# Reshaping a nanobody against a PilZ domain-containing protein

The target is a PilZ domain-containing protein from Bacillaceae: MADERRIEPFRYSFNEPLPGFYNKKLSPNISGPLQVKDISLNGLRFSCDENPDLSMKDEVLLSFIYHKETYSAEGRIIWISSDNRTMTCGVNVFMFPESLRNEIYRLGESLNKNKNFI

The starting nanobody, numbered sequentially along its chain: QVQLVESGGGLVQAGGSLRLSCAASESLSSNYWMGWFRQAPGPEREFVATIALSNGSTYYRNSVKGRFTISRDNAKNTVYLQMNNMKPEDTAVYYCAAIRFAISSADKPKIYWGQGTQVTVSS

Backbone model:
Amino acid sequence: MADERRIEPFRYSFNEPLPGFYNKKLSPNISGPLQVKDISLNGLRFSCDENPDLSMKDEVLLSFIYHKETYSAEGRIIWISSDNRTMTCGVNVFMFPESLRNEIYRLGESLNKNKNFI
Amino acid sequence: QVQLVESGGGLVQAGGSLRLSCAASESLSSNYWMGWFRQAPGPEREFVATIALSNGSTYYRNSVKGRFTISRDNAKNTVYLQMNNMKPEDTAVYYCAAIRFAISSADKPKIYWGQGTQVTVSS
Repeated sequence: MADERRIEPFRYSFNEPLPGFYNKKLSPNISGPLQVKDISLNGLRFSCDENPDLSMKDEVLLSFIYHKETYSAEGRIIWISSDNRTMTCGVNVFMFPESLRNEIYRLGESLNKNKNFI
Repeated sequence: QVQLVESGGGLVQAGGSLRLSCAASESLSSNYWMGWFRQAPGPEREFVATIALSNGSTYYRNSVKGRFTISRDNAKNTVYLQMNNMKPEDTAVYYCAAIRFAISSADKPKIYWGQGTQVTVSS
């Protein structure tokens, strides 16, 4: 299948970051609130207060609120950036719920301008 | 099933203070956070403040830091939001939330919401 849409991965940035929570899968008491900044079909970026117990390659269980519904996703942290007591983490998400994936597609199409999305 | 009852909302002039309370219907385990969200006209609720039931850690939206304080009374299963130096942009319906995060991959996260209490800040 031709991947014309692969020139740059579609990424939806929320005007208001989504509230949520993380925990480490192997150490669930290592947890905290987060804000989802953006989302794509294979990952998301979130920010949170700095937590030295959260590291690259950690597998995390994420939960967040979108339109008053709760969603969860499992993934692995693939990069961390720290700035003045805030962490920003990029996560490769193993699987999004189907209804959220469909909404991400619809949001991308509604932004519009001849987008060559799938 | 967790039920949450908010109180303390109302009308306040800019610069004034209000204190919100939220009582949970039962004692909540350590894998919960409790907190406050708010919604002005629009589709999304925005985070305001939370407190972890495991250890009392708090987290605040940047625009309320230094003005709002969340606290907890374990004996009464109650959290409070003290809102000082209030501004017109704080006007919203404030919702209490109890947030249970998943402990394992077989578990699902859950958020329980209160009914909301109106807070109005007049200029």

All structures and binding outcomes here are computational estimates, and none has been measured.

## The CDR3 loop and its CDR1 and CDR2 partners

Mutant 1. In the binder's CDR3, I103 rests against target P28. What happens with I103->K, which trades a branched hydrocarbon for a long, positively charged side chain?

Result: Predicted affinity is about the same, and the starting nanobody remains the best design so far. K103 only grazes target N23, P28 and L61. Elsewhere, binder Y59 gains a hydrogen bond to the backbone of target P33, while binder A102 loses its packing on target L61. The contact with P28 may be worth little, or these changes may offset one another.

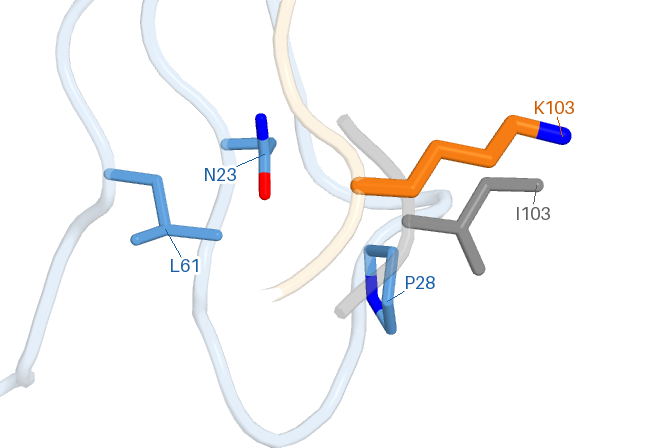
I103->K beside target N23, P28 and L61, with the old side chain in gray, the new one in orange and target residues in blue. The close-ups each come from a single predicted structure, whose polar contacts are dashed; the text counts only contacts that most of the models share.

Mutant 2. Binder W33 in CDR1 lies against target F21, G32 and P33. Binder Y59 in CDR2 meets target P33 and D49, and binder S104 in CDR3 skims target L61. How does W33->S/Y59->R/S104->D fare?

Result: This mutant scores far below the starting design and is dropped. It cannot be placed reliably on the target, so its contacts are unknown. Removing both aromatic rings from around target P33 plausibly takes away too much packing, but no single swap can be blamed.

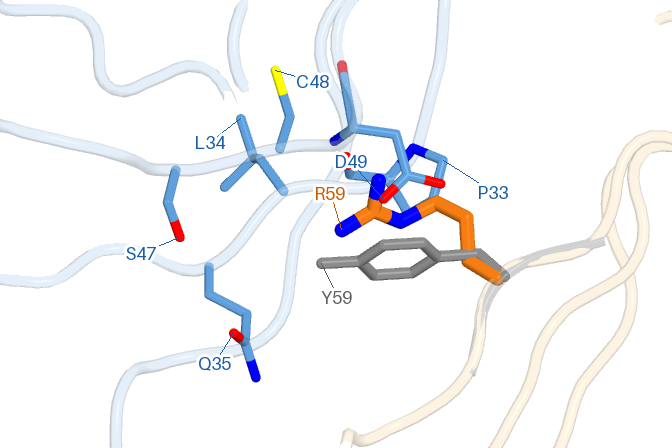
Y59->R, with the mutant laid onto the earlier design's pose, near target P33, L34, Q35 and D49.

Mutant 3. What if binder I103, the partner of target P28, becomes small and polar through I103->S?

Result: The mutant scores level with the start and is not kept. S103 makes only glancing contact with target N23 and L61. Binder S105 gains a hydrogen bond to target E74, and binder P109 stops packing against target S72. A bulky hydrophobic residue seems unnecessary at position 103.

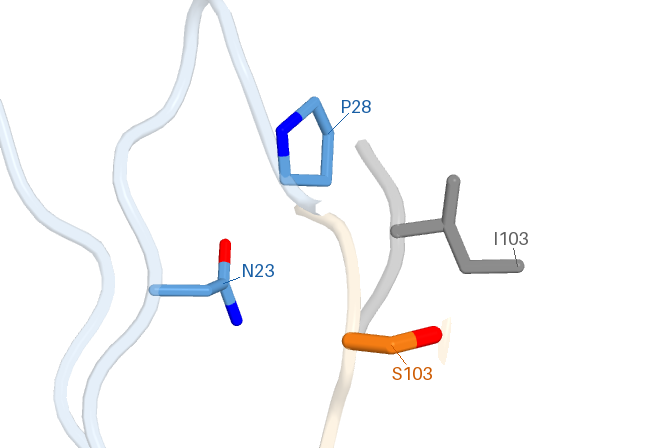
I103->S with target N23 and P28.

Mutant 4. Binder S104 only just reaches target L61. What does the large indole ring of S104->W do there?

Result: Predicted affinity hardly moves, so serine stays. Despite its size, W104 has the same marginal contact with L61, which suggests that the ring finds no surface to cover. The hydrogen bond from binder S105 to target E74 appears again, with no evident benefit.

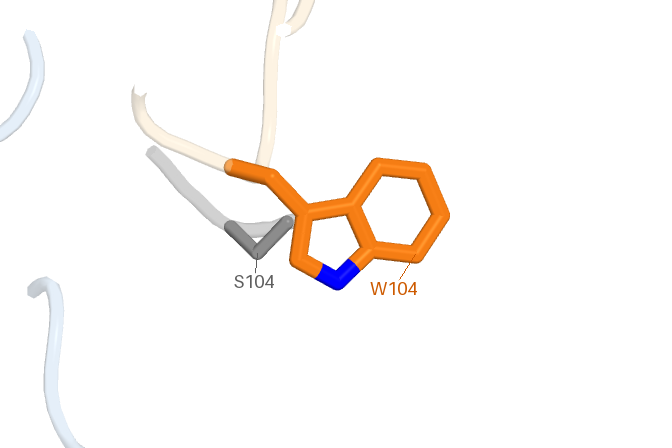
S104->W, with no target residue close enough to be drawn.

Mutant 5. Isoleucine often pairs well with leucine. How does S104->I compare with the binder's serine and its light touch on target L61?

Result: The two score alike, and the swap is set aside. I104 still only brushes L61, and binder S105 again bonds to target E74. Matching hydrophobic side chains helps when they bury each other's surface, and these are probably too far apart.

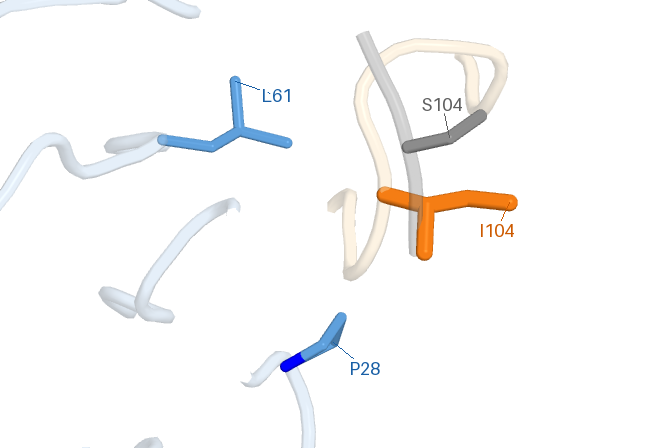
S104->I with target P28 and L61.

Mutant 6. Binder A102 has a backbone hydrogen bond to target N23 and leans on target L61. Binder Y59 contacts target P33 and D49, and binder S104 grazes L61. What follows from Y59->H/A102->R/S104->G?

Result: Affinity is expected to stay much as it is, and none of the swaps is retained. R102 preserves alanine's contacts, and G104 remains at the fringe of L61. H59 gives up the tyrosine's packing and merely skims target Q35, while binder W33 loses target P33. The starting design apparently tolerates some loosening around P33, although compensation among the swaps is possible.

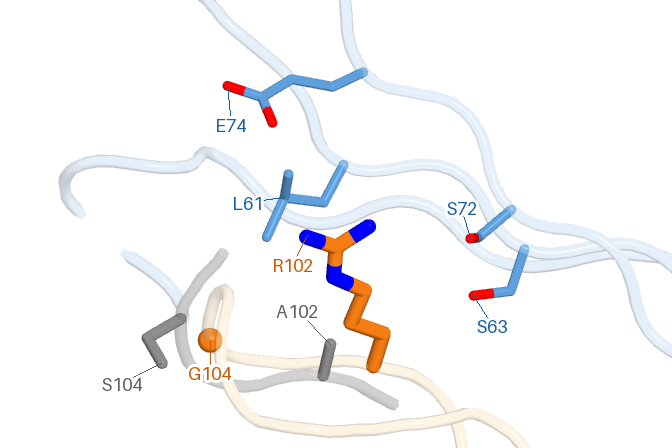
A102->R/S104->G with target L61, S63, S72 and E74.

Mutant 7. Valine is compact and branches close to the backbone. What is the effect of S104->V, where the binder's serine lightly touches target L61?

Result: There is no real change in predicted affinity, and the start remains the best design so far. V104 scarcely meets L61, and the bond between binder S105 and target E74 recurs. With serine, tryptophan, isoleucine and valine scoring alike, this side chain probably lies outside the working interface.

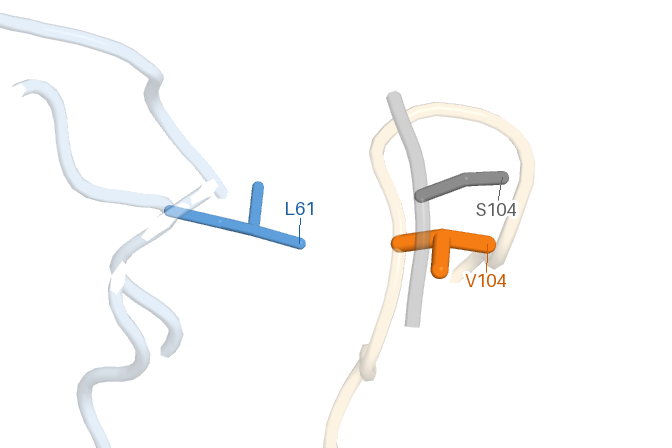
S104->V beside target L61.

Mutant 8. Binder T58 in CDR2 has no consistent contact with the target. What comes of removing a methyl group with T58->S?

Result: The mutant scores on a par with the start and is not carried forward. S58 also stays clear of the target. Its neighbour, binder S57, gains a hydrogen bond to target D49, which may add little because both groups could otherwise bond to water.

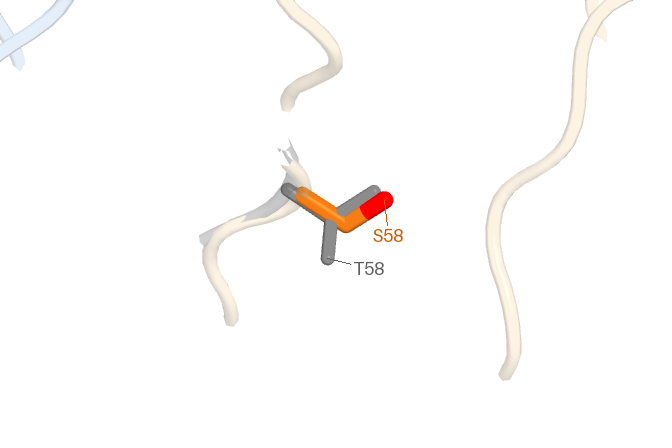
T58->S, with the old binder laid onto the new pose and no target residue near enough to be drawn.

Mutant 9. Threonine keeps isoleucine's branching but is shorter and carries a hydroxyl. How does I103->T fare where the binder meets target P28?

Result: Predicted affinity holds steady, and isoleucine stays. T103 loses P28 and has only a faint contact with target L61. Lysine, serine and threonine all surrender this packing without a clear cost, so P28 looks dispensable as an anchor.

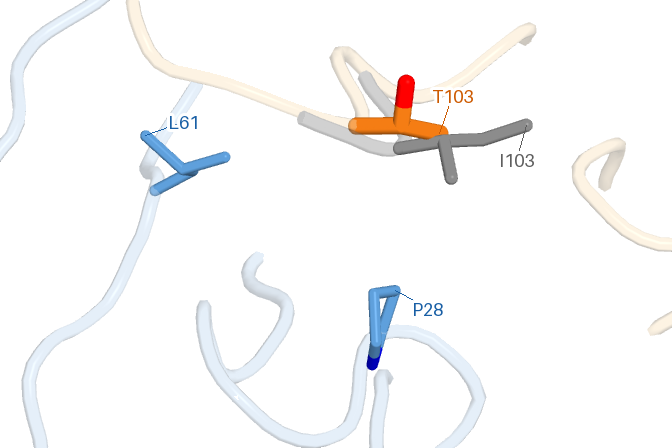
I103->T with target P28 and L61.

## CDR3 against the target strands from L61 to E74

Mutant 10. Near the end of CDR3, binder I111 sits against I65 on a target strand. What happens when I111->P constrains the backbone there?

Result: The design scores about the same, and proline is not adopted. The binder shifts on the target, leaving P111 in loose contact with target I65, K68 and T70. Binder W33 trades target P33 for I65, while binder P109 loses target S72 and gains a backbone hydrogen bond to T70. The gains and losses may roughly cancel.

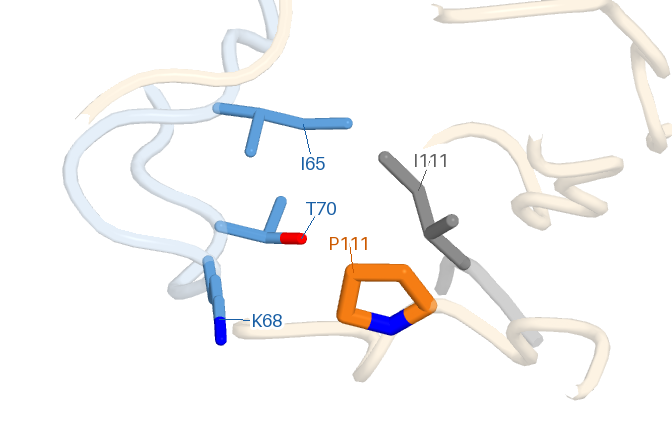
I111->P with target I65, K68 and T70.

Mutant 11. Binder A102 bonds through its backbone to target N23 and touches target L61. What does A102->R do on its own?

Result: No appreciable change in affinity is predicted, so alanine remains. R102 now lies against target S72 in place of the old contacts, and binder E44 in the framework gains a hydrogen bond to target H67. Arginine has different partners here and in mutant 6, suggesting that its flexible chain can be accommodated in more than one way.

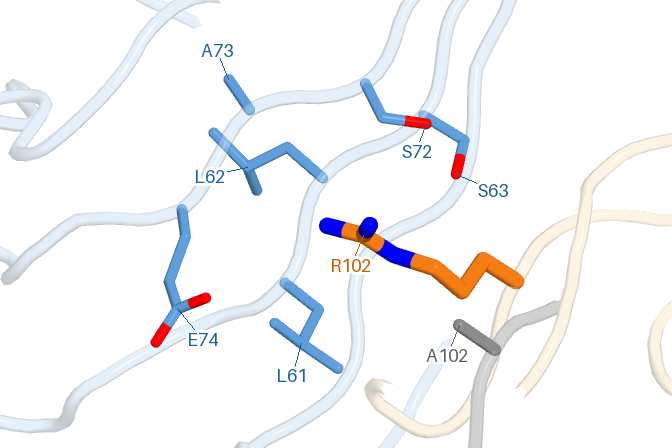
A102->R among target L61, S63, S72 and E74.

Mutant 12. I111->V shortens the binder side chain on target I65 by one carbon while keeping it branched and hydrophobic. How does the design respond?

Result: Predicted affinity rises, and this mutant becomes the best design so far. V111 keeps I65 and also packs against target T70. Binder P109 gains a backbone hydrogen bond to T70, and binder S105 bonds to target E74. Each bond has appeared before without a gain, so neither seems sufficient alone. Valine may let the loop settle against T70 while preserving the I65 packing that proline weakens.

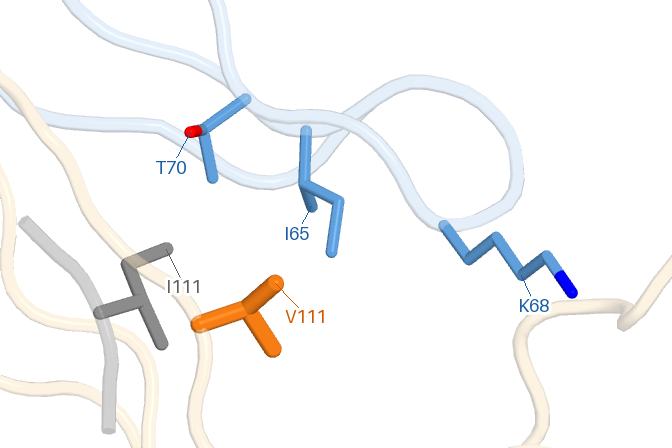
I111->V with target I65, K68 and T70.

## The target surface around G20, P33 and S63

Mutant 13. In the design carrying V111, binder W33 covers target P19, G20 and P33. Binder A52 and N55, both in CDR2, also touch target P33. What is the outcome of W33->Q/A52->V/N55->S?

Result: Together these swaps are expected to enhance affinity, and all are carried forward. Q33 forms a hydrogen bond to the backbone of target G20, V52 stays on P33, and S55 has no lasting target contact. Binder F101 gains packing on target P19, as does binder P109 on target S63. Replacing the bulky indole with a slimmer hydrogen-bonding group may allow CDR3 a closer fit, but this mutant does not separate the swaps.

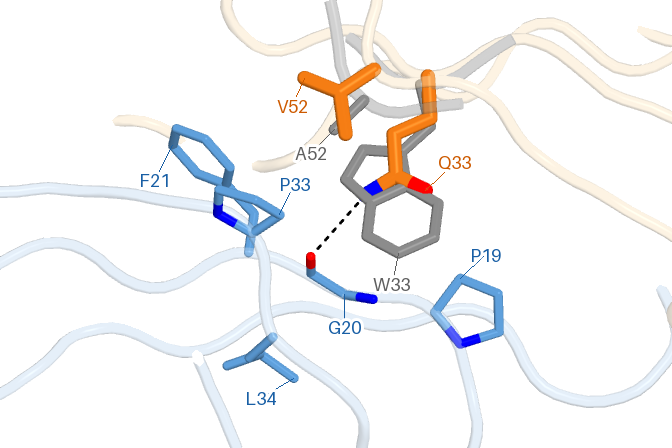
W33->Q/A52->V with target P19, G20, F21, P33 and L34.

Mutant 14. Binder A102 now makes backbone hydrogen bonds to target N23 and S63 and rests on target L61. What if A102->G removes its methyl group?

Result: Predicted affinity falls sharply, and the swap is rejected. G102 keeps only the bond to N23. The losses extend to binder F101 on target P19, binder P109 on target Y71 and binder W113 on target I65, although W113 gains a hydrogen bond to the backbone of target K68. Glycine probably both empties the space beside L61 and loosens the loop.

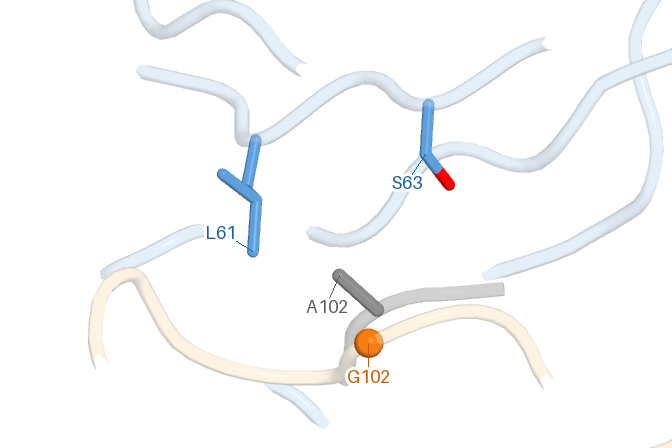
A102->G with target L61 and S63.

Mutant 15. A102->Y puts an aromatic ring where the binder's alanine meets target N23, L61 and S63. How does it compare?

Result: It scores far below the best design so far, so alanine stays. Y102 keeps the N23 bond and packs against target L61, S63 and S72, but its backbone bond to S63 is gone. Binder Q33 loses its bond to target G20, and binder F101 loses target P19 and F64, while binder W113 bonds to the backbone of target K68. The rigid ring may push neighbouring residues out of place. Arginine's flexibility could explain why it is tolerated, though that result comes from the starting design.

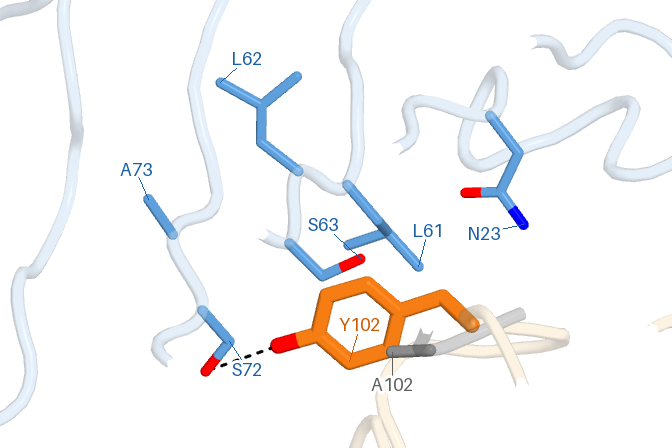
A102->Y among target N23, L61, S63 and S72.

Mutant 16. Binder V52 contacts target P33. What happens when V52->A restores the original residue while Q33, S55 and V111 remain in the binder?

Result: The mutant scores above the best design so far and replaces it. A52 still packs against P33, and the contacts do not explain the difference. Since alanine is preferred in this setting, the gain in mutant 13 appears to come from W33->Q, N55->S or both.

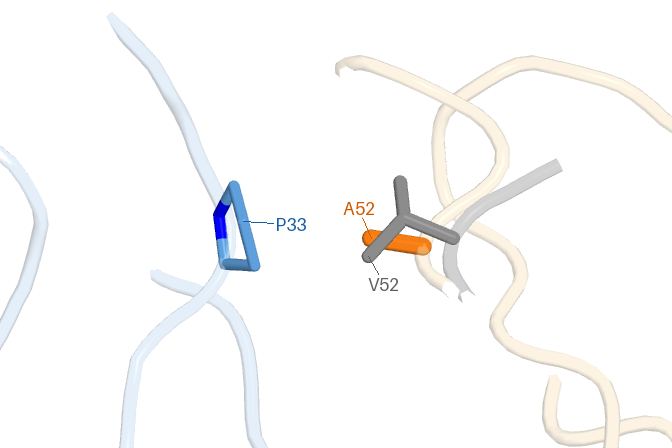
V52->A beside target P33.

Mutant 17. Binder F101 in CDR3 nestles among target P19, G20, F21, S63 and F64. What does F101->E do by exchanging the ring for a carboxylate?

Result: The swap is expected to reduce affinity greatly and is discarded. E101 retains only F21. Binder N31 loses its own contact with target F21, and binder P109 loses target Y71. The likely reason is that glutamate cannot fill this largely nonpolar site, and its charge is costly to bury without a positive partner.

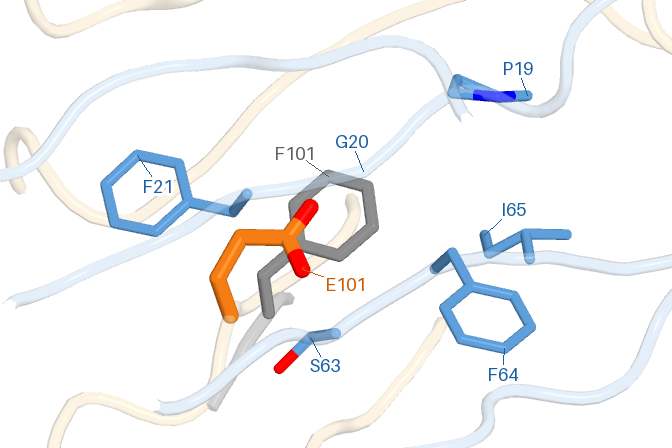
F101->E with target P19, G20, F21, S63, F64 and I65.

## The interface as a whole

The best design overall is mutant 16, which carries W33->Q/N55->S/I111->V. It scores far above the start, and its interface is predicted with confidence.

Its sequence is: QVQLVESGGGLVQAGGSLRLSCAASESLSSNYQMGWFRQAPGPEREFVATIALSSGSTYYRNSVKGRFTISRDNAKNTVYLQMNNMKPEDTAVYYCAAIRFAISSADKPKVYWGQGTQVTVSS

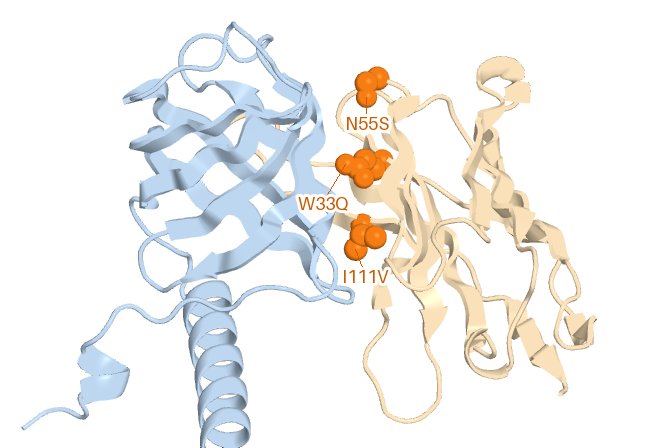
The final complex, with the target in pale blue, the binder in pale orange and the side chains that differ from the start as orange spheres.

The predictions favor a binder whose CDR3 fits closely against the target's strands. That means a hydrophobic ring at binder position 101, among target P19, F21 and F64, and alanine at 102, touching target L61 while its backbone bonds to target N23 and S63. At binder position 111, valine is preferred to isoleucine or proline against target I65 and T70, with binder P109 also bonding to T70.

Around target G20 and P33, the favored binder combination is Q33 with S55, alongside a small alanine at 52. The framework supplies further contacts that no swap tests, including binder F37 and W113 on target I65 and a salt bridge from binder R61 to target E16.

The predictions argue against glutamate at binder position 101, glycine or tyrosine at 102, and the combination W33->S/Y59->R/S104->D. Single swaps at binder positions 58, 103 and 104 make little predicted difference, so close fit at the centre of the interface appears to matter more than added bulk or hydrogen bonds at its edge.